Side-chain replacements in a nanobody against a bacterial peroxiredoxin

The target is a bacterial thioredoxin-dependent peroxiredoxin, an enzyme that reduces peroxides.

Target sequence: MKNPLLILAGVLGLSVAQAEPLKVGDPAPVVTAVDQNGNEVDLAKIYADGTTLVYFYPKADTPGCTAQACSLRDAYTELTDAGVTVIGVSMDSVGSQKAFAEKYKLPFILIADPDGKLADAFGVPHKLGFASRQAYLIRDGKIVWLDYKASTKQQAQDALAALKALGE

Starting nanobody: EVQLAESGGGLVEPGGSLRLSCAASGRSISTLSLGWGRQAPGKQRELVATIDKDGQTYYVDSVKGRFTISRDNAKNTVYLQMNSLKPEDTAVYYCNAIELTLEGELEYSWGQGTQVTVSS

A model of the two together, with the target as the first chain:
């Protein structure tokens, strides 16, 4: 029988935690996730139902993170008309994500990832509560575009340009 | 600019406790993320604990459950309560203020440090 620690180590290296960055064509990771309202987010269903933009940011309600979120908010109708579900992710608590969403009237999902489980699954570097700023477009459960150094003010434009290049 | 001054270091036996203080001046800490780092002899400085402006805390595994970071915005002070100290906790401990650039890079403002020595 295979060692349960190999399954856990495989889970750490293969199925639970990926130390390597994800690439275009890789399956989009699914972990247990809750949004800014404490509601469970079914990532597998969202990834399967259309195009998903998953973006990571270091800390809610900081200047760069606010600019990025407001870029997406201001383009939200165009994104949703293109069939895009927007999901923001940071290591902030549910309460902090809720306050961020309310303060800036953000109309999309903010996942609270305080343990870094979703960041780890995506291979997004993080340090003591600060995730790297990265963005991923997901279609049919697979990564179709990514940016390891995602924009702030230009995030929506970059995502829309990527959709156009993909022949949406 | 923020200036940071640590105090409370010293010699302590294994299993003992110390409380470090970091007095900030020049700027209110109320809008900052704050942290404590340490540098053991011959090693690189490492962050060990952070606290954001909303009071959420993060710890490296080696100190989790033993160290508690806290802040008192009214006194412009950040603390590190260190319990169950081990010889491997021996280091110069530095308070820091953490800011994000628009590009998302972390910038640190460090104090001068306070020595903590854990030895029998």

The site centres on the target's loop from Pro58 to Thr62 and the adjoining helix bearing Pro63, Gly64 and Cys65. Around these lie Met91 to Ser96, the Lys127 to Phe130 loop, Arg133, Lys149 and Thr152.

The binder, numbered sequentially rather than by an antibody scheme, meets this site mainly through CDR2 and CDR3. All structures and binding effects here are computed, not measured, and may be mistaken. Each mutant carries one replacement in the binder and is compared with the baseline, the best design up to that point.

The predicted effect of Gly104Phe, in CDR3, is much weaker binding. The glycine only grazes the target's Pro58 and Arg133, and with phenylalanine the complex cannot be modelled reliably. The ring may lack room, or the loop may need glycine's flexibility.

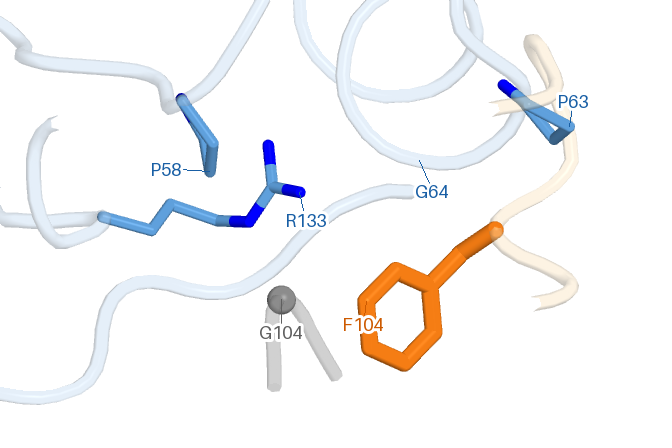
Gly104Phe laid onto the baseline pose near the target's Pro58, Pro63, Gly64 and Arg133, with the old residue gray, the new one orange and target residues blue. Each close-up shows one of several predicted models, with close polar atoms joined by dashes; the description keeps to bonds found in a majority of the models.

The Tyr59Met mutant, in CDR2, shows no real predicted gain or loss. Both side chains merely brush the target's Leu128, so little seems to depend on the choice.

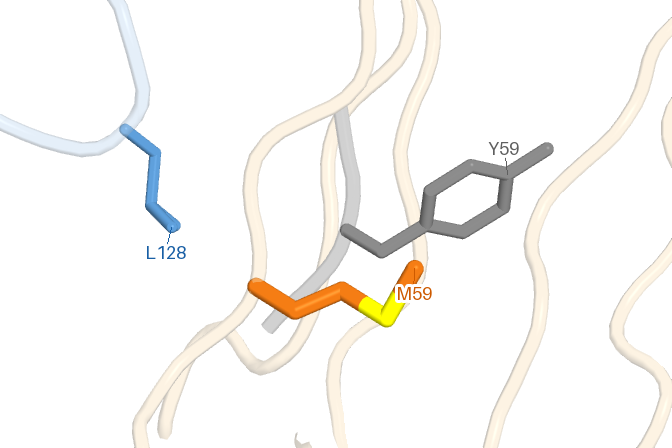
Tyr59Met beside the target's Leu128.

Relative to the baseline, Leu102Thr in CDR3 leaves the modelled association about the same. Leucine rests against the target's Pro63, whereas threonine lightly touches Pro63, Gly64 and Thr152. That hydrophobic contact appears dispensable.

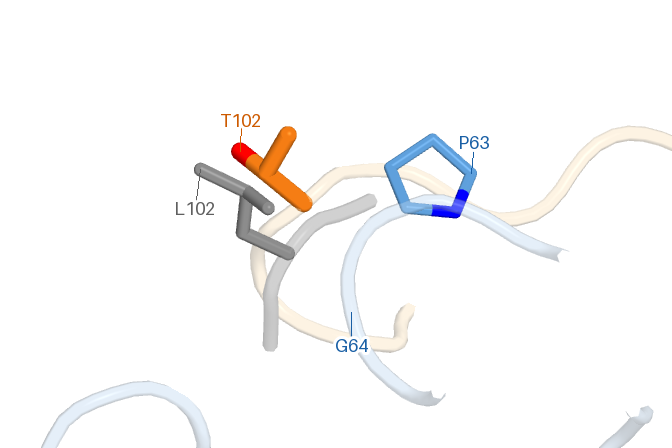
Leu102Thr with the target's Pro63 and Gly64.

With Ser33Thr, in CDR1, computed binding is essentially unchanged. The added methyl turns a glancing contact with the target's Phe130 into closer packing, apparently too small a gain to matter.

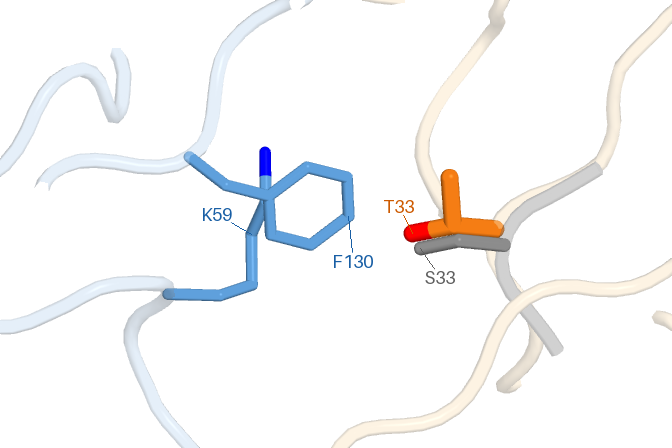
Ser33Thr near the target's Lys59 and Phe130.

Asp52Thr, in CDR2, is predicted to destabilize the complex. The aspartate forms a salt bridge with the target's Lys59, while sitting near the like-charged Asp92. Threonine hardly reaches the lysine, and although the binder's Asp54 gains a hydrogen bond to Ser93, the baseline stands. The bridge is probably worth more than the repulsion costs.

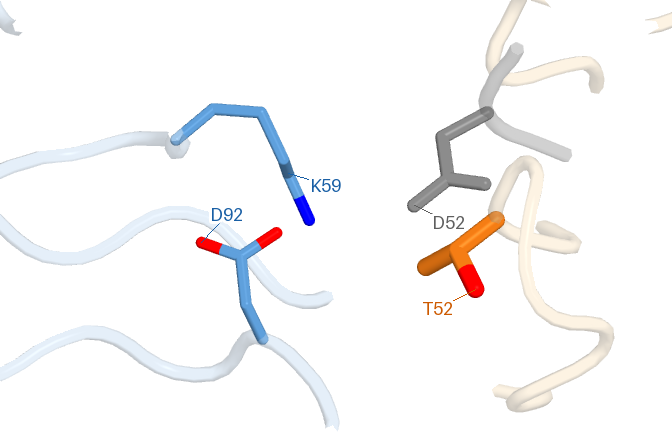
Asp52Thr with the target's Lys59 and Asp92.

The expected effect of Leu106Ile, in CDR3, is stronger binding, and this mutant becomes the baseline. Leucine lies against the target's Phe130, yet isoleucine has no persistent contact at all. The gains are elsewhere: the binder's Val60 meets Leu128, and its Thr101 makes a main-chain hydrogen bond with Gly64. Perhaps the β-branched residue settles the loop differently.

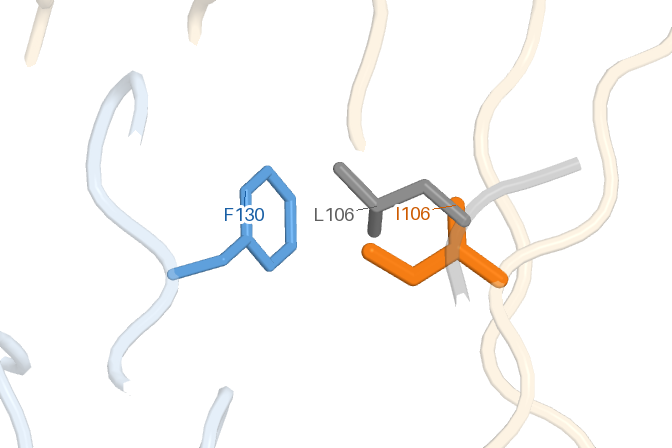
Leu106Ile beside the target's Phe130.

The Tyr58Phe mutant, in CDR2, is predicted to bind far better and is carried forward along with Ile106. Tyrosine hydrogen-bonds to the backbone of the target's Met91 and Pro114. Phenylalanine gives up those bonds but keeps the ring against Met91, Leu128 and Gly129. Meanwhile the binder's Ser33 closes on Phe130, Asp52 nestles against Lys59, and Lys53 bonds to the backbone of Ala60. A buried hydroxyl must shed its water, and this one may also have kept the surfaces from seating snugly.

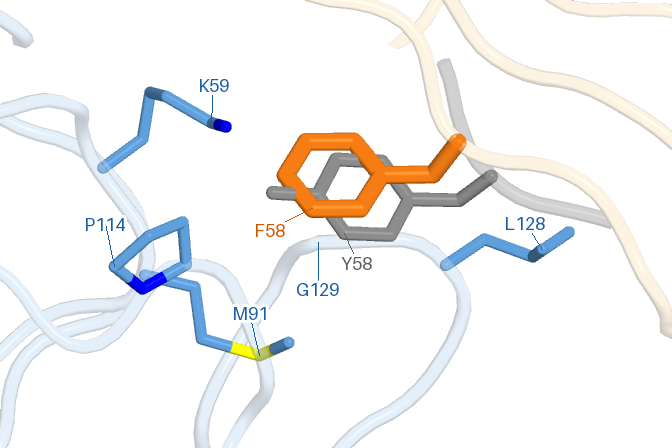
Tyr58Phe among the target's Lys59, Met91, Pro114, Leu128 and Gly129.

Against this new baseline, Ser33Phe weakens the modelled association. Serine contacts only the target's Phe130, while the ring also reaches Lys59 and Thr62. However, the binder's Asp52 loses its packing with Lys59, and Lys53 loses contacts with Ala60 and Asp61. Since threonine was tolerated earlier, the likely trouble is bulk displacing CDR2.

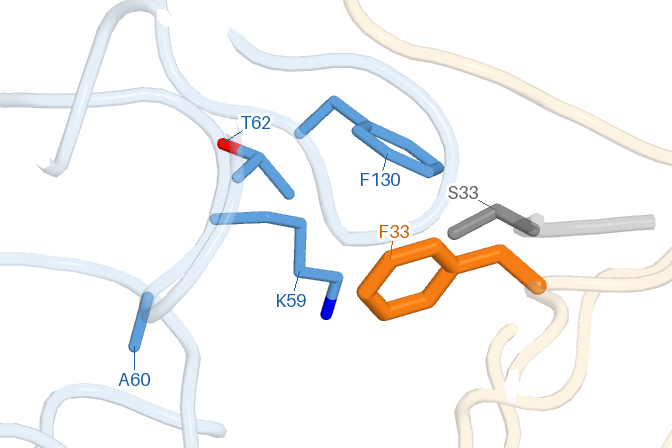
Ser33Phe with the target's Lys59, Ala60, Thr62 and Phe130.

For Leu100Ala, in CDR3, the prediction is a large loss of binding. Leucine fills the space between the target's Pro58, Lys59, Thr62 and Phe130, and alanine reaches only Thr62. The binder shifts, bringing its Glu105 onto Phe130 but breaking the Thr50 bond to Leu128, the Thr101 bond to Gly64 and the Phe58 contact with Met91. Position 100 looks like an anchor.

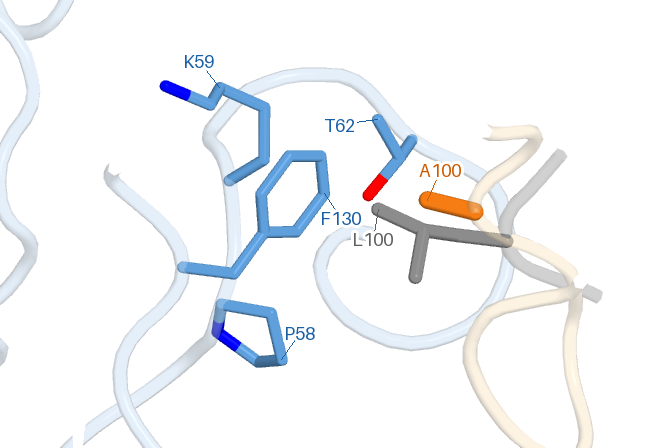
Leu100Ala with the target's Pro58, Lys59, Thr62 and Phe130.

Leu100Asp is computed to stabilize the complex and joins the baseline. Aspartate gives up leucine's contacts with the target's Lys59 and Phe130, stays against Pro58 and Thr62, and adds Gly64. It hydrogen-bonds to Thr62 and the Cys65 backbone, pairs main chain to main chain with Gly64, and forms a salt bridge with Arg133. The binder's Ile106 now reaches Pro58, though Lys53 loses its bond to Ala60. A helix start beside an arginine is a classic anion site, which would explain why a carboxylate pays here.

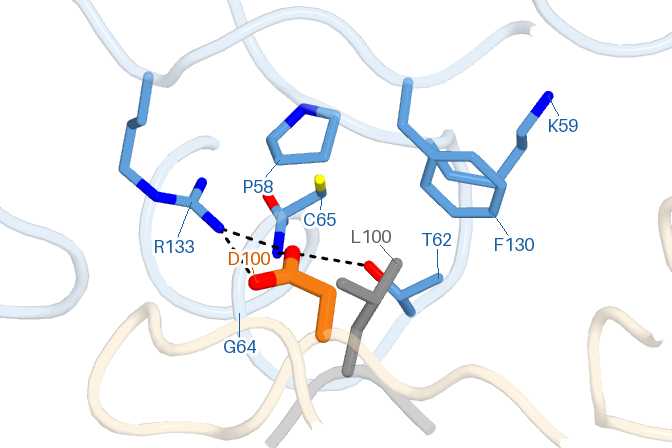
Leu100Asp among the target's Pro58, Thr62, Gly64, Cys65 and Arg133.

Leu102Tyr is expected to make binding neither stronger nor weaker. Both residues lean on the target's Pro63 and bond to Thr152 through their backbone, and the binder's Glu99 gains a contact with Pro63. As with threonine, the side chain seems to matter little.

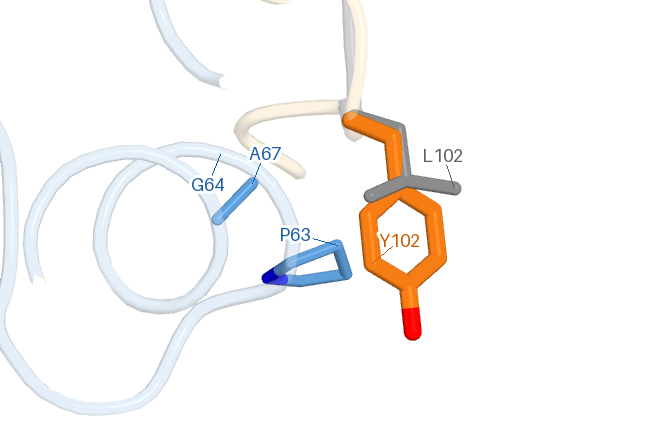
Leu102Tyr near the target's Pro63, Gly64 and Ala67.

The Glu105Asp mutant, in CDR3, is predicted to bind about as well as the baseline. Glutamate forms a salt bridge with the target's Lys149, and the shorter aspartate makes no lasting contact. The pair may be exposed enough for water to screen it.

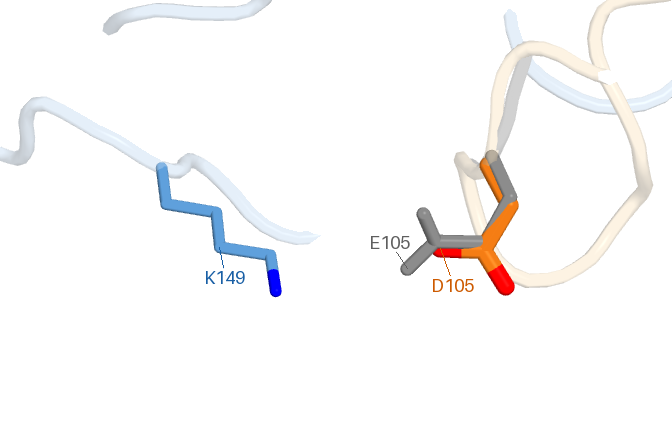
Glu105Asp beside the target's Lys149.

Relative to the baseline, Asp100Tyr greatly weakens the computed association. The ring lies against the target's Lys59, Thr62 and Phe130, but the aspartate's hydrogen bonds and Arg133 bridge are gone. The binder's Asp52 also loosens against Lys59, and Lys53 loses its packing and salt bridge with Asp61. Tyrosine seems too large for the space that leucine filled.

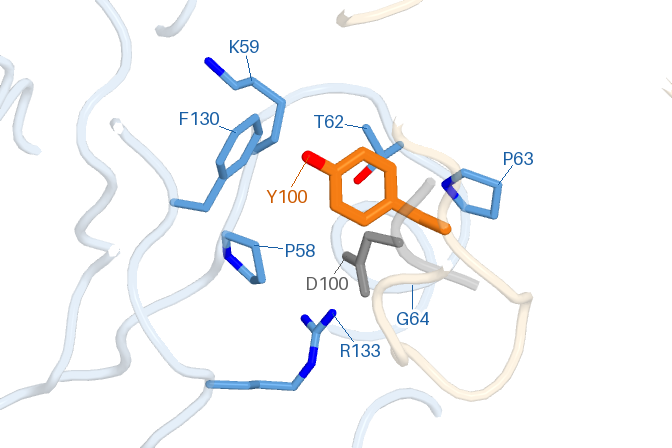
Asp100Tyr with the target's Lys59, Thr62, Phe130 and Arg133.

With Asp100Asn, predicted binding falls sharply. Asparagine has nearly the same shape but keeps none of the polar network, only skimming the target's Thr62, Pro63 and Phe130. The binder moves, and its Glu105 parts from Lys149. The amide offers neither aspartate's charge nor leucine's hydrophobic surface, which probably accounts for the loss.

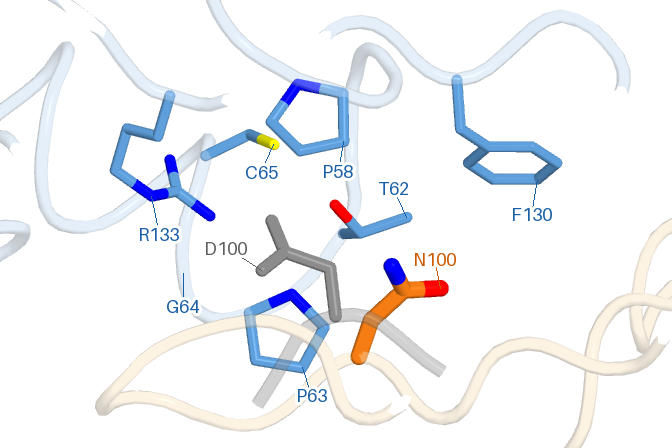
Asp100Asn with the target's Thr62, Pro63, Gly64, Cys65, Phe130 and Arg133.

Asp54Thr, in CDR2, is modelled as neutral for binding. The hydrogen bond to the target's Ser96 fades to a faint touch. The binder's Lys53 gains a bond to the Asp61 backbone but also approaches the target's like-charged Lys103, and these small changes may cancel.

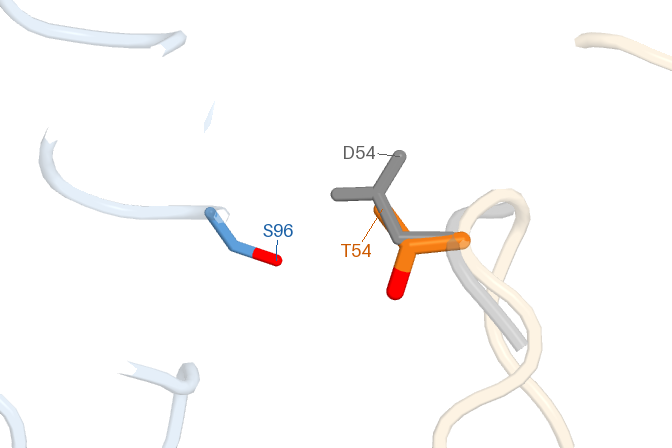
Asp54Thr beside the target's Ser96.

The predicted effect of Ile98Phe, in CDR3, is far weaker binding. Isoleucine sits against the target's Phe130, whereas phenylalanine ends up on Lys127 with the binder repositioned. The binder's Asp52 now meets Phe130, but the links from Lys53 to Asp61, Asp54 to Ser96 and Glu105 to Lys149 all break. The ring presumably cannot fit where isoleucine does.

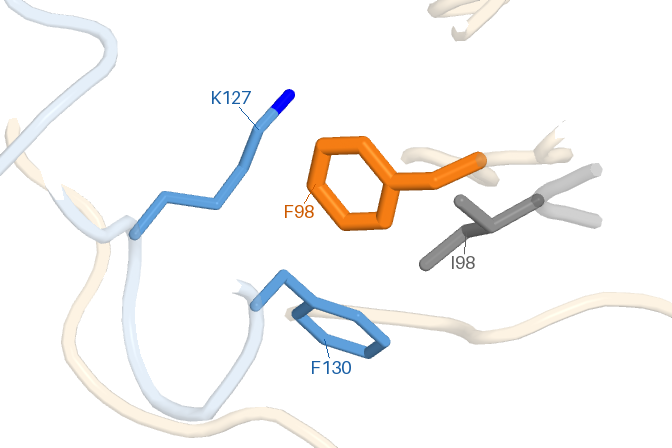
Ile98Phe with the target's Lys127 and Phe130.

The Phe58Ile mutant is expected to bind less well and is dropped. Phenylalanine spans the target's Met91, Leu128 and Gly129, while isoleucine retains only Leu128. Hydrophobicity alone seems insufficient without the reach of a flat ring.

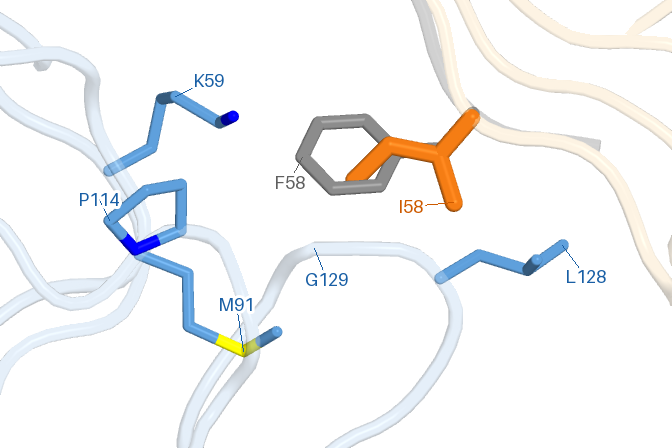
Phe58Ile with the target's Met91, Leu128 and Gly129.

Compared with the baseline, Glu99Phe in CDR3 scarcely alters the predicted association. Glutamate only grazes the target's Pro63, and phenylalanine finds no steady partner. The binder's Asp100 loses its contact with Pro58, at no evident cost.

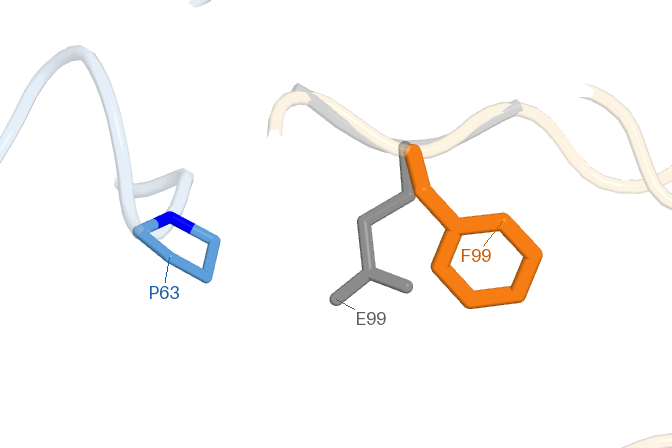
Glu99Phe near the target's Pro63.

The best design overall carries Tyr58Phe, Leu100Asp and Leu106Ile. It is predicted to bind far better than the starting nanobody, and its interface is modelled with confidence.

Final nanobody: EVQLAESGGGLVEPGGSLRLSCAASGRSISTLSLGWGRQAPGKQRELVATIDKDGQTFYVDSVKGRFTISRDNAKNTVYLQMNSLKPEDTAVYYCNAIEDTLEGEIEYSWGQGTQVTVSS

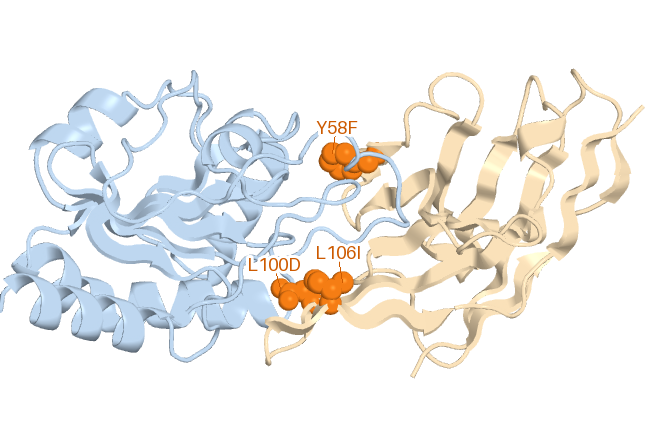
The whole final complex, with the target pale blue, the binder pale orange and the side chains that differ from the start as orange spheres.

The predictions favor a binder with one anionic anchor and one aromatic anchor. Position 100 does best with aspartate, engaging the target's Thr62, Gly64, Cys65 and Arg133. Leucine is a workable second, while alanine, asparagine and tyrosine fare much worse. Position 58 prefers phenylalanine across Met91, Leu128 and Gly129, ahead of both tyrosine and isoleucine.

In support, the models favor aspartate at 52 facing the target's Lys59, a small residue at 33 and isoleucine at 98 beside Phe130, and isoleucine at 106, whose benefit seems indirect. The binder's Leu47, Thr50 and Val60 also gather around Leu128, though none was varied. Positions 54, 59, 99, 102 and 105 tolerate the replacements tried. What the predictions disfavor is removing the negative charge at 52 or 100, and putting large rings at 33, 98, 100 or 104, where space appears tight.